Shaping a nanobody against the Gp77 phage protein

The starting design is a nanobody that rests its three CDR loops and part of its framework against the target, the Gp77 phage protein from Bifidobacterium magnum. Nothing here was measured: both the structures and the effects on binding are computed.

Target sequence: MSTRDIIAERDNGCCVRCGKYCIGQTASIHHRKRRSQANKRERDQPQNLVLLCGTGTTGCHGWAHANVADAQTMGYLLHSWEDPAARPVYTKDGWKQPLEDGTYKTIN

Starting design: QVQLVESGGGLVQAGGSLRLSCAASGFTSSDQIFHWYRQAPGKEREWVAAIYISDGDTHYADSVKGRFTISRDNAKNTVYLQMNSLKPEDTAVYYCNVLDLSGLRKPKQYWGQGTQVTVSA

Predicted structure:
Amino acid sequence: MSTRDIIAERDNGCCVRCGKYCIGQTASIHHRKRRSQANKRERDQPQNLVLLCGTGTTGCHGWAHANVADAQTMGYLLHSWEDPAARPVYTKDGWKQPLEDGTYKTIN
Amino acid sequence: QVQLVESGGGLVQAGGSLRLSCAASGFTSSDQIFHWYRQAPGKEREWVAAIYISDGDTHYADSVKGRFTISRDNAKNTVYLQMNSLKPEDTAVYYCNVLDLSGLRKPKQYWGQGTQVTVSA
Repeated sequence: MSTRDIIAERDNGCCVRCGKYCIGQTASIHHRKRRSQANKRERDQPQNLVLLCGTGTTGCHGWAHANVADAQTMGYLLHSWEDPAARPVYTKDGWKQPLEDGTYKTIN
Repeated sequence: QVQLVESGGGLVQAGGSLRLSCAASGFTSSDQIFHWYRQAPGKEREWVAAIYISDGDTHYADSVKGRFTISRDNAKNTVYLQMNSLKPEDTAVYYCNVLDLSGLRKPKQYWGQGTQVTVSA
């Protein structure tokens, strides 16, 4: 099972931020920690990846890049020193921590 | 006002143990995640371990799994890092960090001052 398949199944084919159904639509597997800053192991781990609608300039994926401070606050972008395994993301369903096994821990 | 104070650092021989403490004050709920980070000279800061205050769930970096244990004492508002089987590569300034999620869309991050751990060969 590919990483893309794991993320699509975990996220029910929907944008993590807004809930828009993304199967067959313009959508992105978004890296929370930038590929240039992540080591090979963490880069493609489920903890680092979220399904977002749109492209790098449209939808919620575009929102994350256009609103870096808010995206960092809500966990859609991470600083180079942060670890995706210990930093939750603010989803449509509240704060969740993506886990290594391809599931979420719900926090509040 | 939130304050974090680390203690317990020092000099230890390889194979030895240390326990770091992070005493916290000023929090009003259990929606915190405590982290330990470390930074060695000339290297980027790296994450070490985390504990969720609400349920005690723990997570560790691969480099410390099996050797380090993060724990909490909620009565004292203190988080500990028990470091066993220490290696020279564990030498770093260790920082306590809290991610406070109680503000929902406006989480806050707090950092301690750091405590030095030096592991001699």

Residues are numbered sequentially along each chain, not by an antibody scheme. The binder's CDR1 meets target Ala86 and Pro88, while CDR2 covers target Gln97, Lys105 and Ile107. CDR3 spreads over a largely nonpolar target surface that includes Met74, Tyr90 and Trp95. In the framework, Tyr37, Arg45 and Trp111 gather around target Trp81.

Q: What happens with Y52F and S54D in CDR2?

A: The mutant is predicted to improve binding over the start and becomes the best design so far. Lacking tyrosine's hydroxyl, Phe52 gives up a hydrogen bond to target Gln97 but still lies against Gln97, Lys105 and Ile107. Ser54 had no steady partner, whereas Asp54 hydrogen-bonds to the backbone of target Asn108. Binder Leu99 also loses touch with target Pro88. The new bond may outweigh these losses, though neither mutation is tested alone.

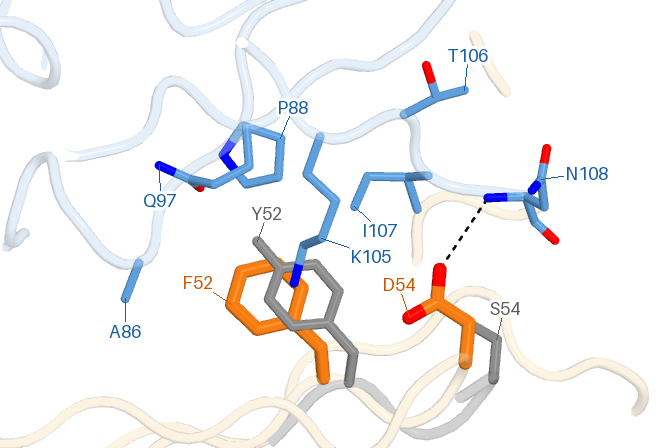
Y52F and S54D near target Gln97, Lys105, Ile107 and Asn108, with old side chains gray, new ones orange and target residues blue. The close-ups each come from a single predicted structure, whose polar contacts are dashed; the text follows the consensus of the predictions, so the two can differ.

Q: How do D55E and D57N in CDR2 fare?

A: Predicted affinity is far lower, and both are dropped. Each aspartate formed a salt bridge with target Lys105, and the mutant has no reliable pose. Lengthening one acid and neutralizing the other probably spoils that pairing.

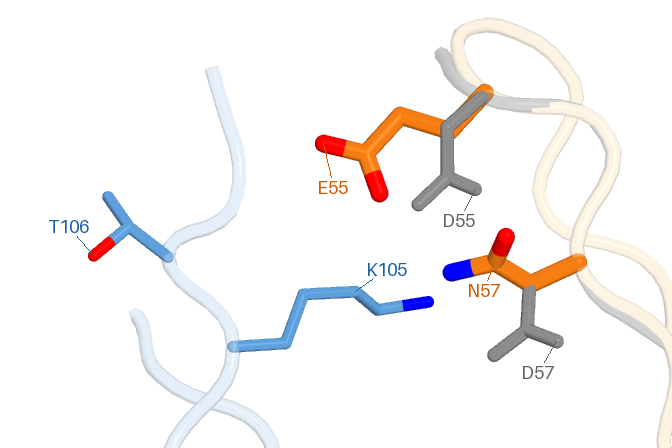
D55E and D57N, overlaid on the earlier pose beside target Lys105.

Q: What about L104R and P107A in CDR3?

A: This mutant comes out behind in the prediction and is set aside. The backbone of Leu104 hydrogen-bonded to target Trp95, and Pro107 rested on target Thr73 and Trp95. The new placement is uncertain, but a charge at 104 may suit this nonpolar patch poorly.

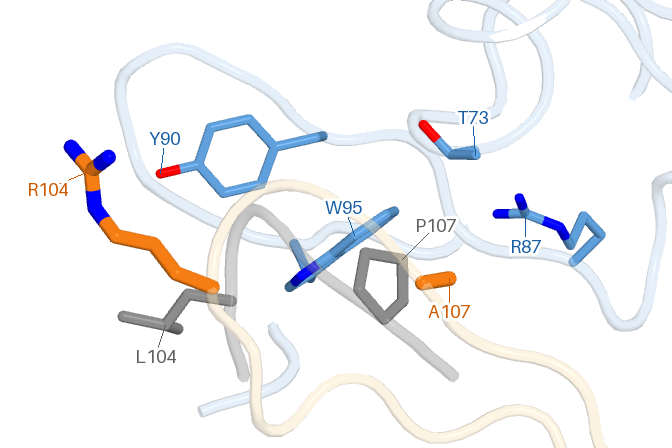
L104R and P107A near target Thr73, Tyr90 and Trp95.

Q: What follows from F52D in CDR2 with R105S in CDR3?

A: The pair is predicted to impair binding and is not kept. Phe52 covered target Gln97, Lys105 and Ile107, while binder Arg105 lay along target Met74 and Tyr90. The nanobody now sits differently, with Asp52 in a salt bridge to target Arg35 and the Ser105 backbone bonded to target Arg34. Losing two large packing side chains may undermine the original arrangement.

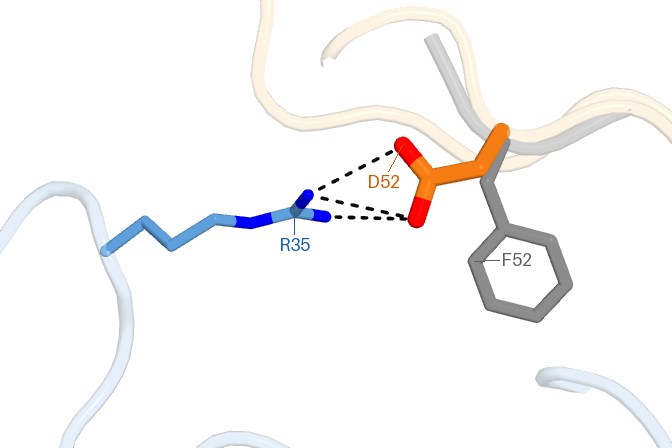
F52D beside target Arg35, with the old binder overlaid on the new pose.

Q: What do D31L in CDR1 and R105P, K106R and P107A in CDR3 do?

A: Predicted affinity is far higher, making this the best design so far. Asp31 only grazed target Asn108, while Leu31 nestles against both Ile107 and Asn108. Pro105 keeps the contact with target Tyr90 but gives up Met74. Arg106, replacing an unengaged lysine, forms a salt bridge with target Asp70 and lies along Thr73 and Met74. Ala107 stays against target Trp95 and makes a backbone-to-backbone hydrogen bond with Thr73, plausibly using the amide hydrogen that proline lacks.

Elsewhere, binder Ser30 gains a hydrogen bond to the backbone of target Asn108, and the backbone bond to target Trp95 passes from Leu104 to Leu101. No single mutation can claim the gain, and P107A also appeared in a losing pair.

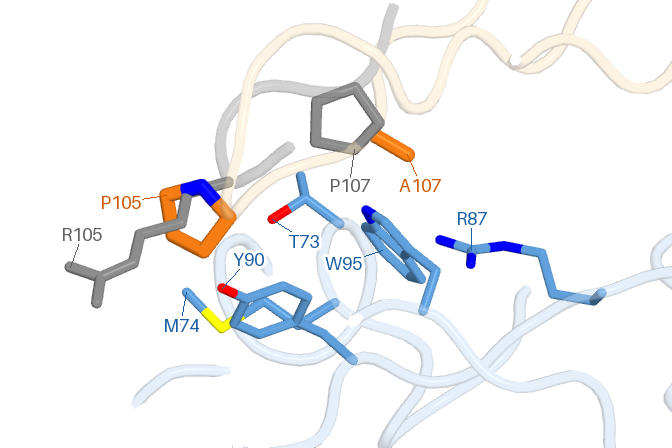
R105P and P107A among target Thr73, Met74, Tyr90 and Trp95.

Q: How does the design respond to L99F and A107M in CDR3?

A: It falls far behind in the prediction, so neither stays. Leu99 leaned on target Arg87, and Ala107 sat close to target Thr73 and Trp95. No trustworthy pose emerges, perhaps because the larger side chains crowd the loop away.

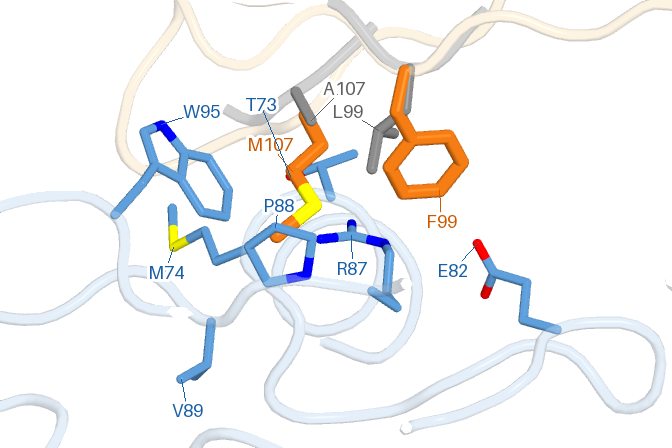
L99F and A107M, overlaid on the earlier pose near target Thr73, Arg87 and Trp95.

Q: And L99I with L104W, also in CDR3?

A: These are predicted to impair binding severely and are discarded. Leu99 touched target Arg87, while Leu104 only brushed target Tyr90 and Trp95. Altered branching or a bulky ring could disturb the loop, but without a dependable pose the cause stays open.

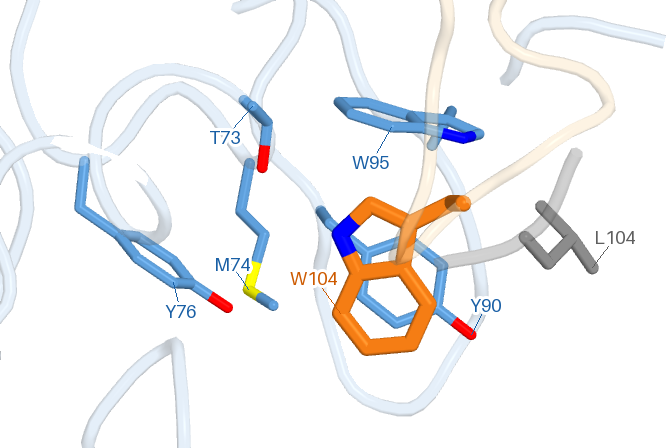
L104W, overlaid on the earlier pose near target Tyr90 and Trp95.

Q: What is the effect of S30L in CDR1 and D54N in CDR2?

A: Predicted affinity is much lower, and the best design so far stands. Ser30 and Asp54 both hydrogen-bonded to the backbone of target Asn108. The mutant cannot be placed with confidence. Leucine's side chain cannot make such a bond, and asparagine removes a charge, so either could be responsible.

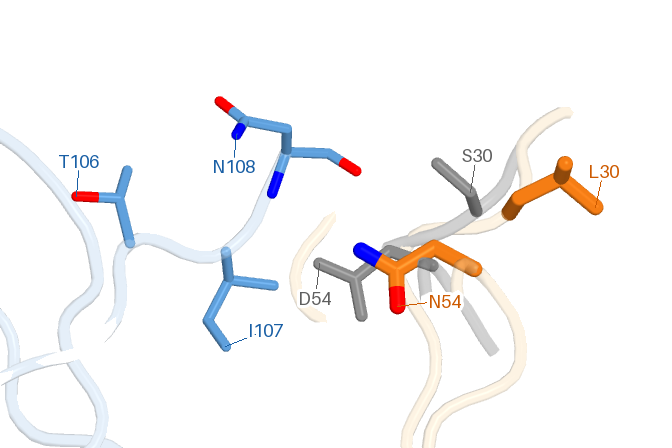
S30L and D54N, overlaid on the earlier pose by target Ile107 and Asn108.

Q: What comes of D54L in CDR2 with L99E in CDR3?

A: The mutant comes out far behind in the prediction and is dropped. Glu99 keeps leucine's contact with target Arg87 and adds a salt bridge to it. However, Leu54 hardly reaches target Asn108, and the hydrogen bonds from binder positions 54 and 30 both disappear. The new charge pair apparently cannot repay that loss, or carries its own cost in shedding water.

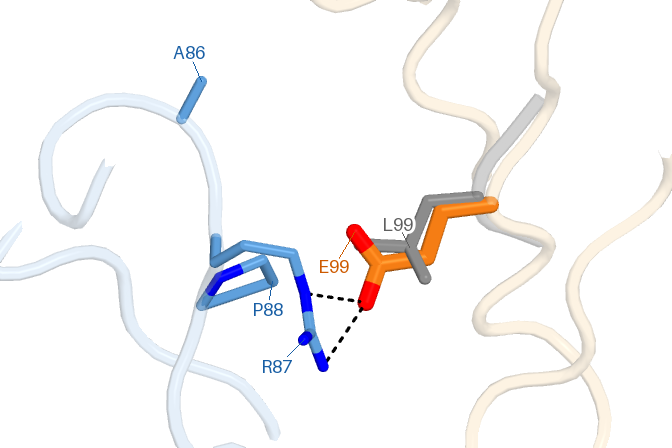
L99E beside target Ala86, Arg87 and Pro88.

Q: Where do S30D in CDR1 and P105L in CDR3 lead?

A: Predicted affinity is far lower, so both are left out. Ser30 bonded to the backbone of target Asn108, and Pro105 rested on target Tyr90. The mutant's pose is unresolved. Aspartate may be a poor substitute for serine's hydroxyl, and removing proline may loosen the shape of CDR3.

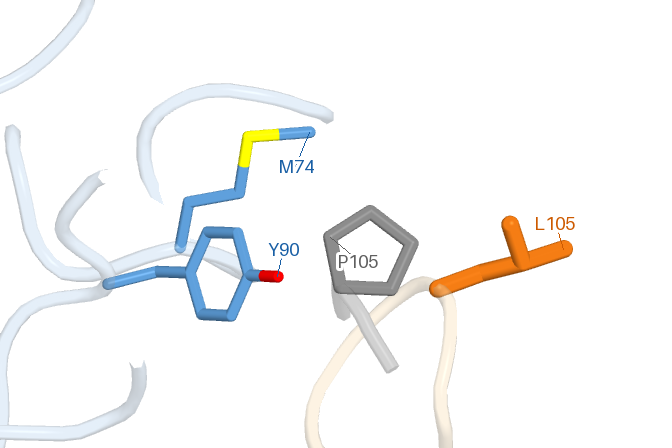
P105L, overlaid on the earlier pose near target Met74 and Tyr90.

Q: How do A50L in CDR2 and R106L in CDR3 perform?

A: They are predicted to impair binding greatly, and neither is retained. Leu50 settles against target Ala86, which alanine scarcely reached, and Leu99 regains target Pro88. Leu106 keeps target Thr73 but loses Met74 and the Asp70 salt bridge. Binder Ser30, Leu31 and Phe52 also lose their links to target Asn108, Ile107 and Ala86, respectively. The added nonpolar contact seems a poor trade.

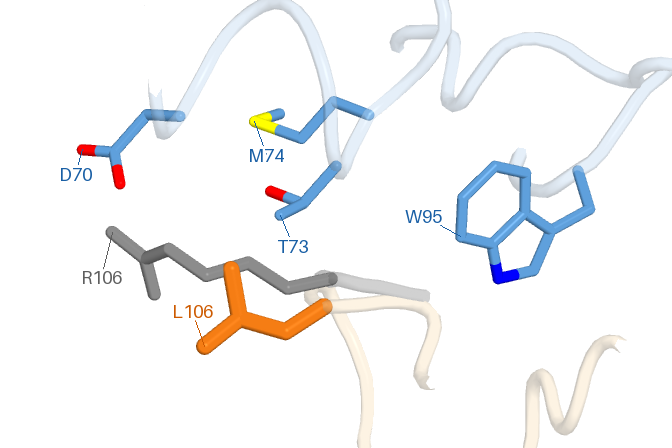
R106L near target Asp70, Thr73 and Met74.

Q: What if D54N in CDR2 is paired with R106E in CDR3?

A: This mutant lands far behind in the prediction and is set aside. Asp54 bonded to target Asn108 and Arg106 paired with target Asp70, but no clear pose remains. Glutamate would be expected to repel Asp70, although D54N may share the blame.

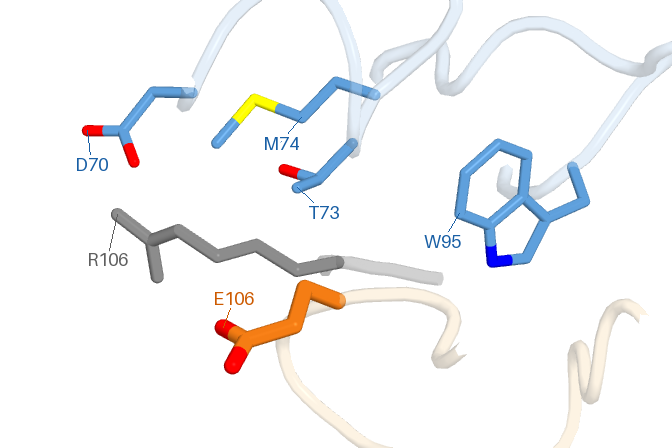
R106E, overlaid on the earlier pose near target Asp70, Thr73 and Met74.

Q: How about D54S and R106K at the same positions?

A: Predicted affinity is much lower, and neither is kept. The placement is again unreliable. Serine and lysine both lacked steady contacts here in the starting design, which suggests they cannot match aspartate at target Asn108 or arginine at target Asp70, even though lysine preserves the charge.

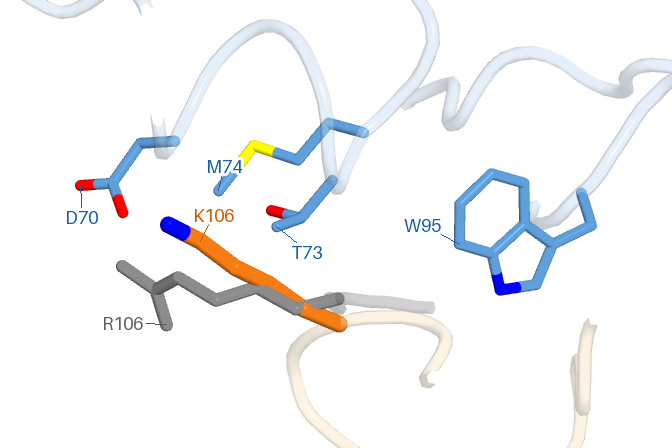
R106K, overlaid on the earlier pose beside target Asp70, Thr73 and Met74.

Q: What results from S30K in CDR1, F52I and H59K in CDR2, and L99Y in CDR3?

A: Together they are predicted to impair binding sharply, and all are dropped. Ser30 bonded to target Asn108, and Phe52 spanned target Ala86, Gln97, Lys105 and Ile107. Binder His59 skimmed target Ala85, and Leu99 met target Arg87. Several fits probably suffer at once, but with no settled pose they cannot be told apart.

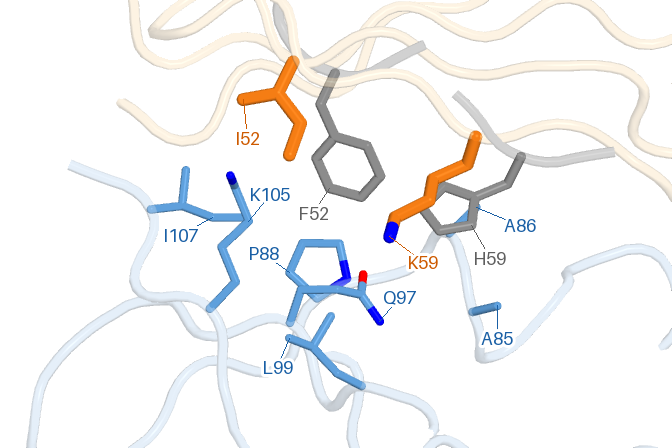
F52I and H59K near target Ala85, Ala86, Gln97, Lys105 and Ile107.

Q: What happens with I33V in CDR1 and Q109D in CDR3?

A: The mutant comes out ahead in the prediction and becomes the best design so far. The smaller Val33 keeps isoleucine's contact with target Pro88, and binder Asp54 gains one with target Ile107. Gln109 hydrogen-bonded to target Glu82, whereas Asp109 puts a like charge beside it, which is normally unfavorable. These contacts do not clearly explain the gain.

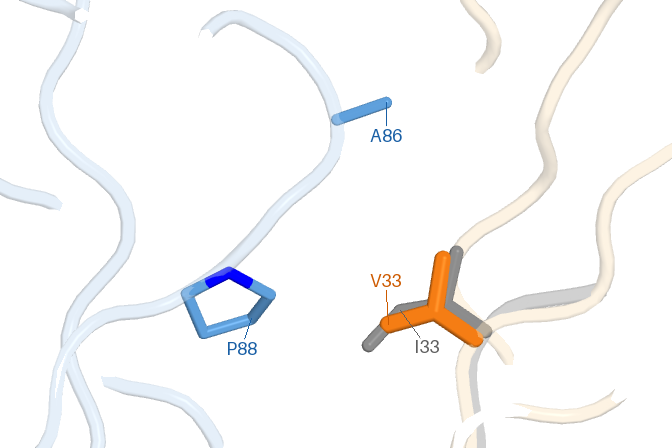
I33V beside target Ala86 and Pro88.

Q: How do V33F in CDR1 and A107K in CDR3 fare?

A: Predicted affinity is far lower, and both are discarded. Val33 sat on target Pro88, and Ala107 lay close to target Thr73 and Trp95. The mutant finds no convincing pose, possibly because these sites lack room for much larger side chains.

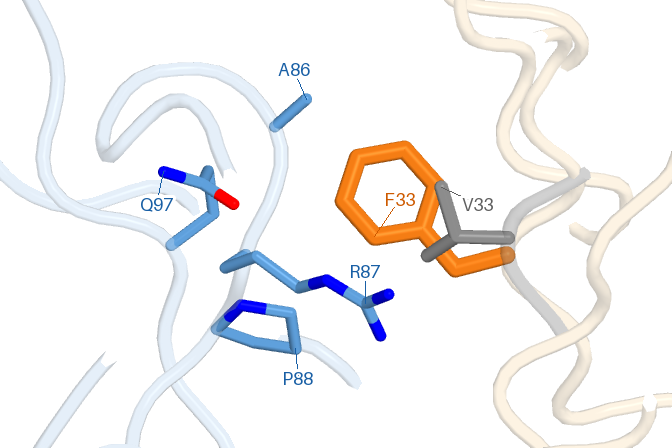
V33F near target Ala86, Arg87, Pro88 and Gln97.

The best design overall carries D31L, I33V, Y52F, S54D, R105P, K106R, P107A and Q109D. Its predicted affinity is far higher than the start's, and its interface is modelled with confidence.

Final design: QVQLVESGGGLVQAGGSLRLSCAASGFTSSLQVFHWYRQAPGKEREWVAAIFIDDGDTHYADSVKGRFTISRDNAKNTVYLQMNSLKPEDTAVYYCNVLDLSGLPRAKDYWGQGTQVTVSA

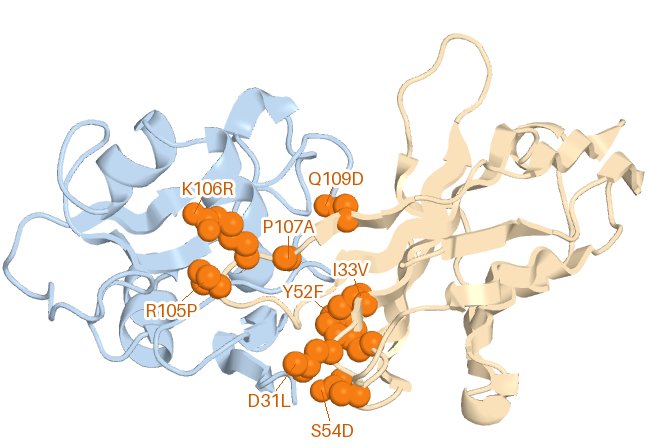
The whole final complex, with the target pale blue, the binder pale orange and side chains that differ from the start as orange spheres.

Around target Lys105 to Asn108, the predictions favor a mix of packing and polar bonds. Binder Leu31 and Phe52 cover target Ile107, binder Ser30 and Asp54 hydrogen-bond to the Asn108 backbone, and aspartates at 55 and 57 pair with target Lys105. In CDR3, they favor Leu99 on target Arg87, Leu101 on target Pro88 and Trp95, Pro105 on target Tyr90, an arginine at 106 for target Asp70, and a small alanine at 107 whose backbone can reach target Thr73. A compact nonpolar residue at binder position 33 suits target Pro88, while the framework contacts around target Trp81 go untested.

Since the mutations come in groups, what to avoid is an inference. The predictions disfavor extra bulk at binder positions 33, 99, 104 and 107, replacing Ser30, Phe52 or Arg106, and altering the CDR2 aspartates, even to similar residues. They also disfavor gaining one salt bridge or nonpolar contact at the cost of the bonds to target Asn108.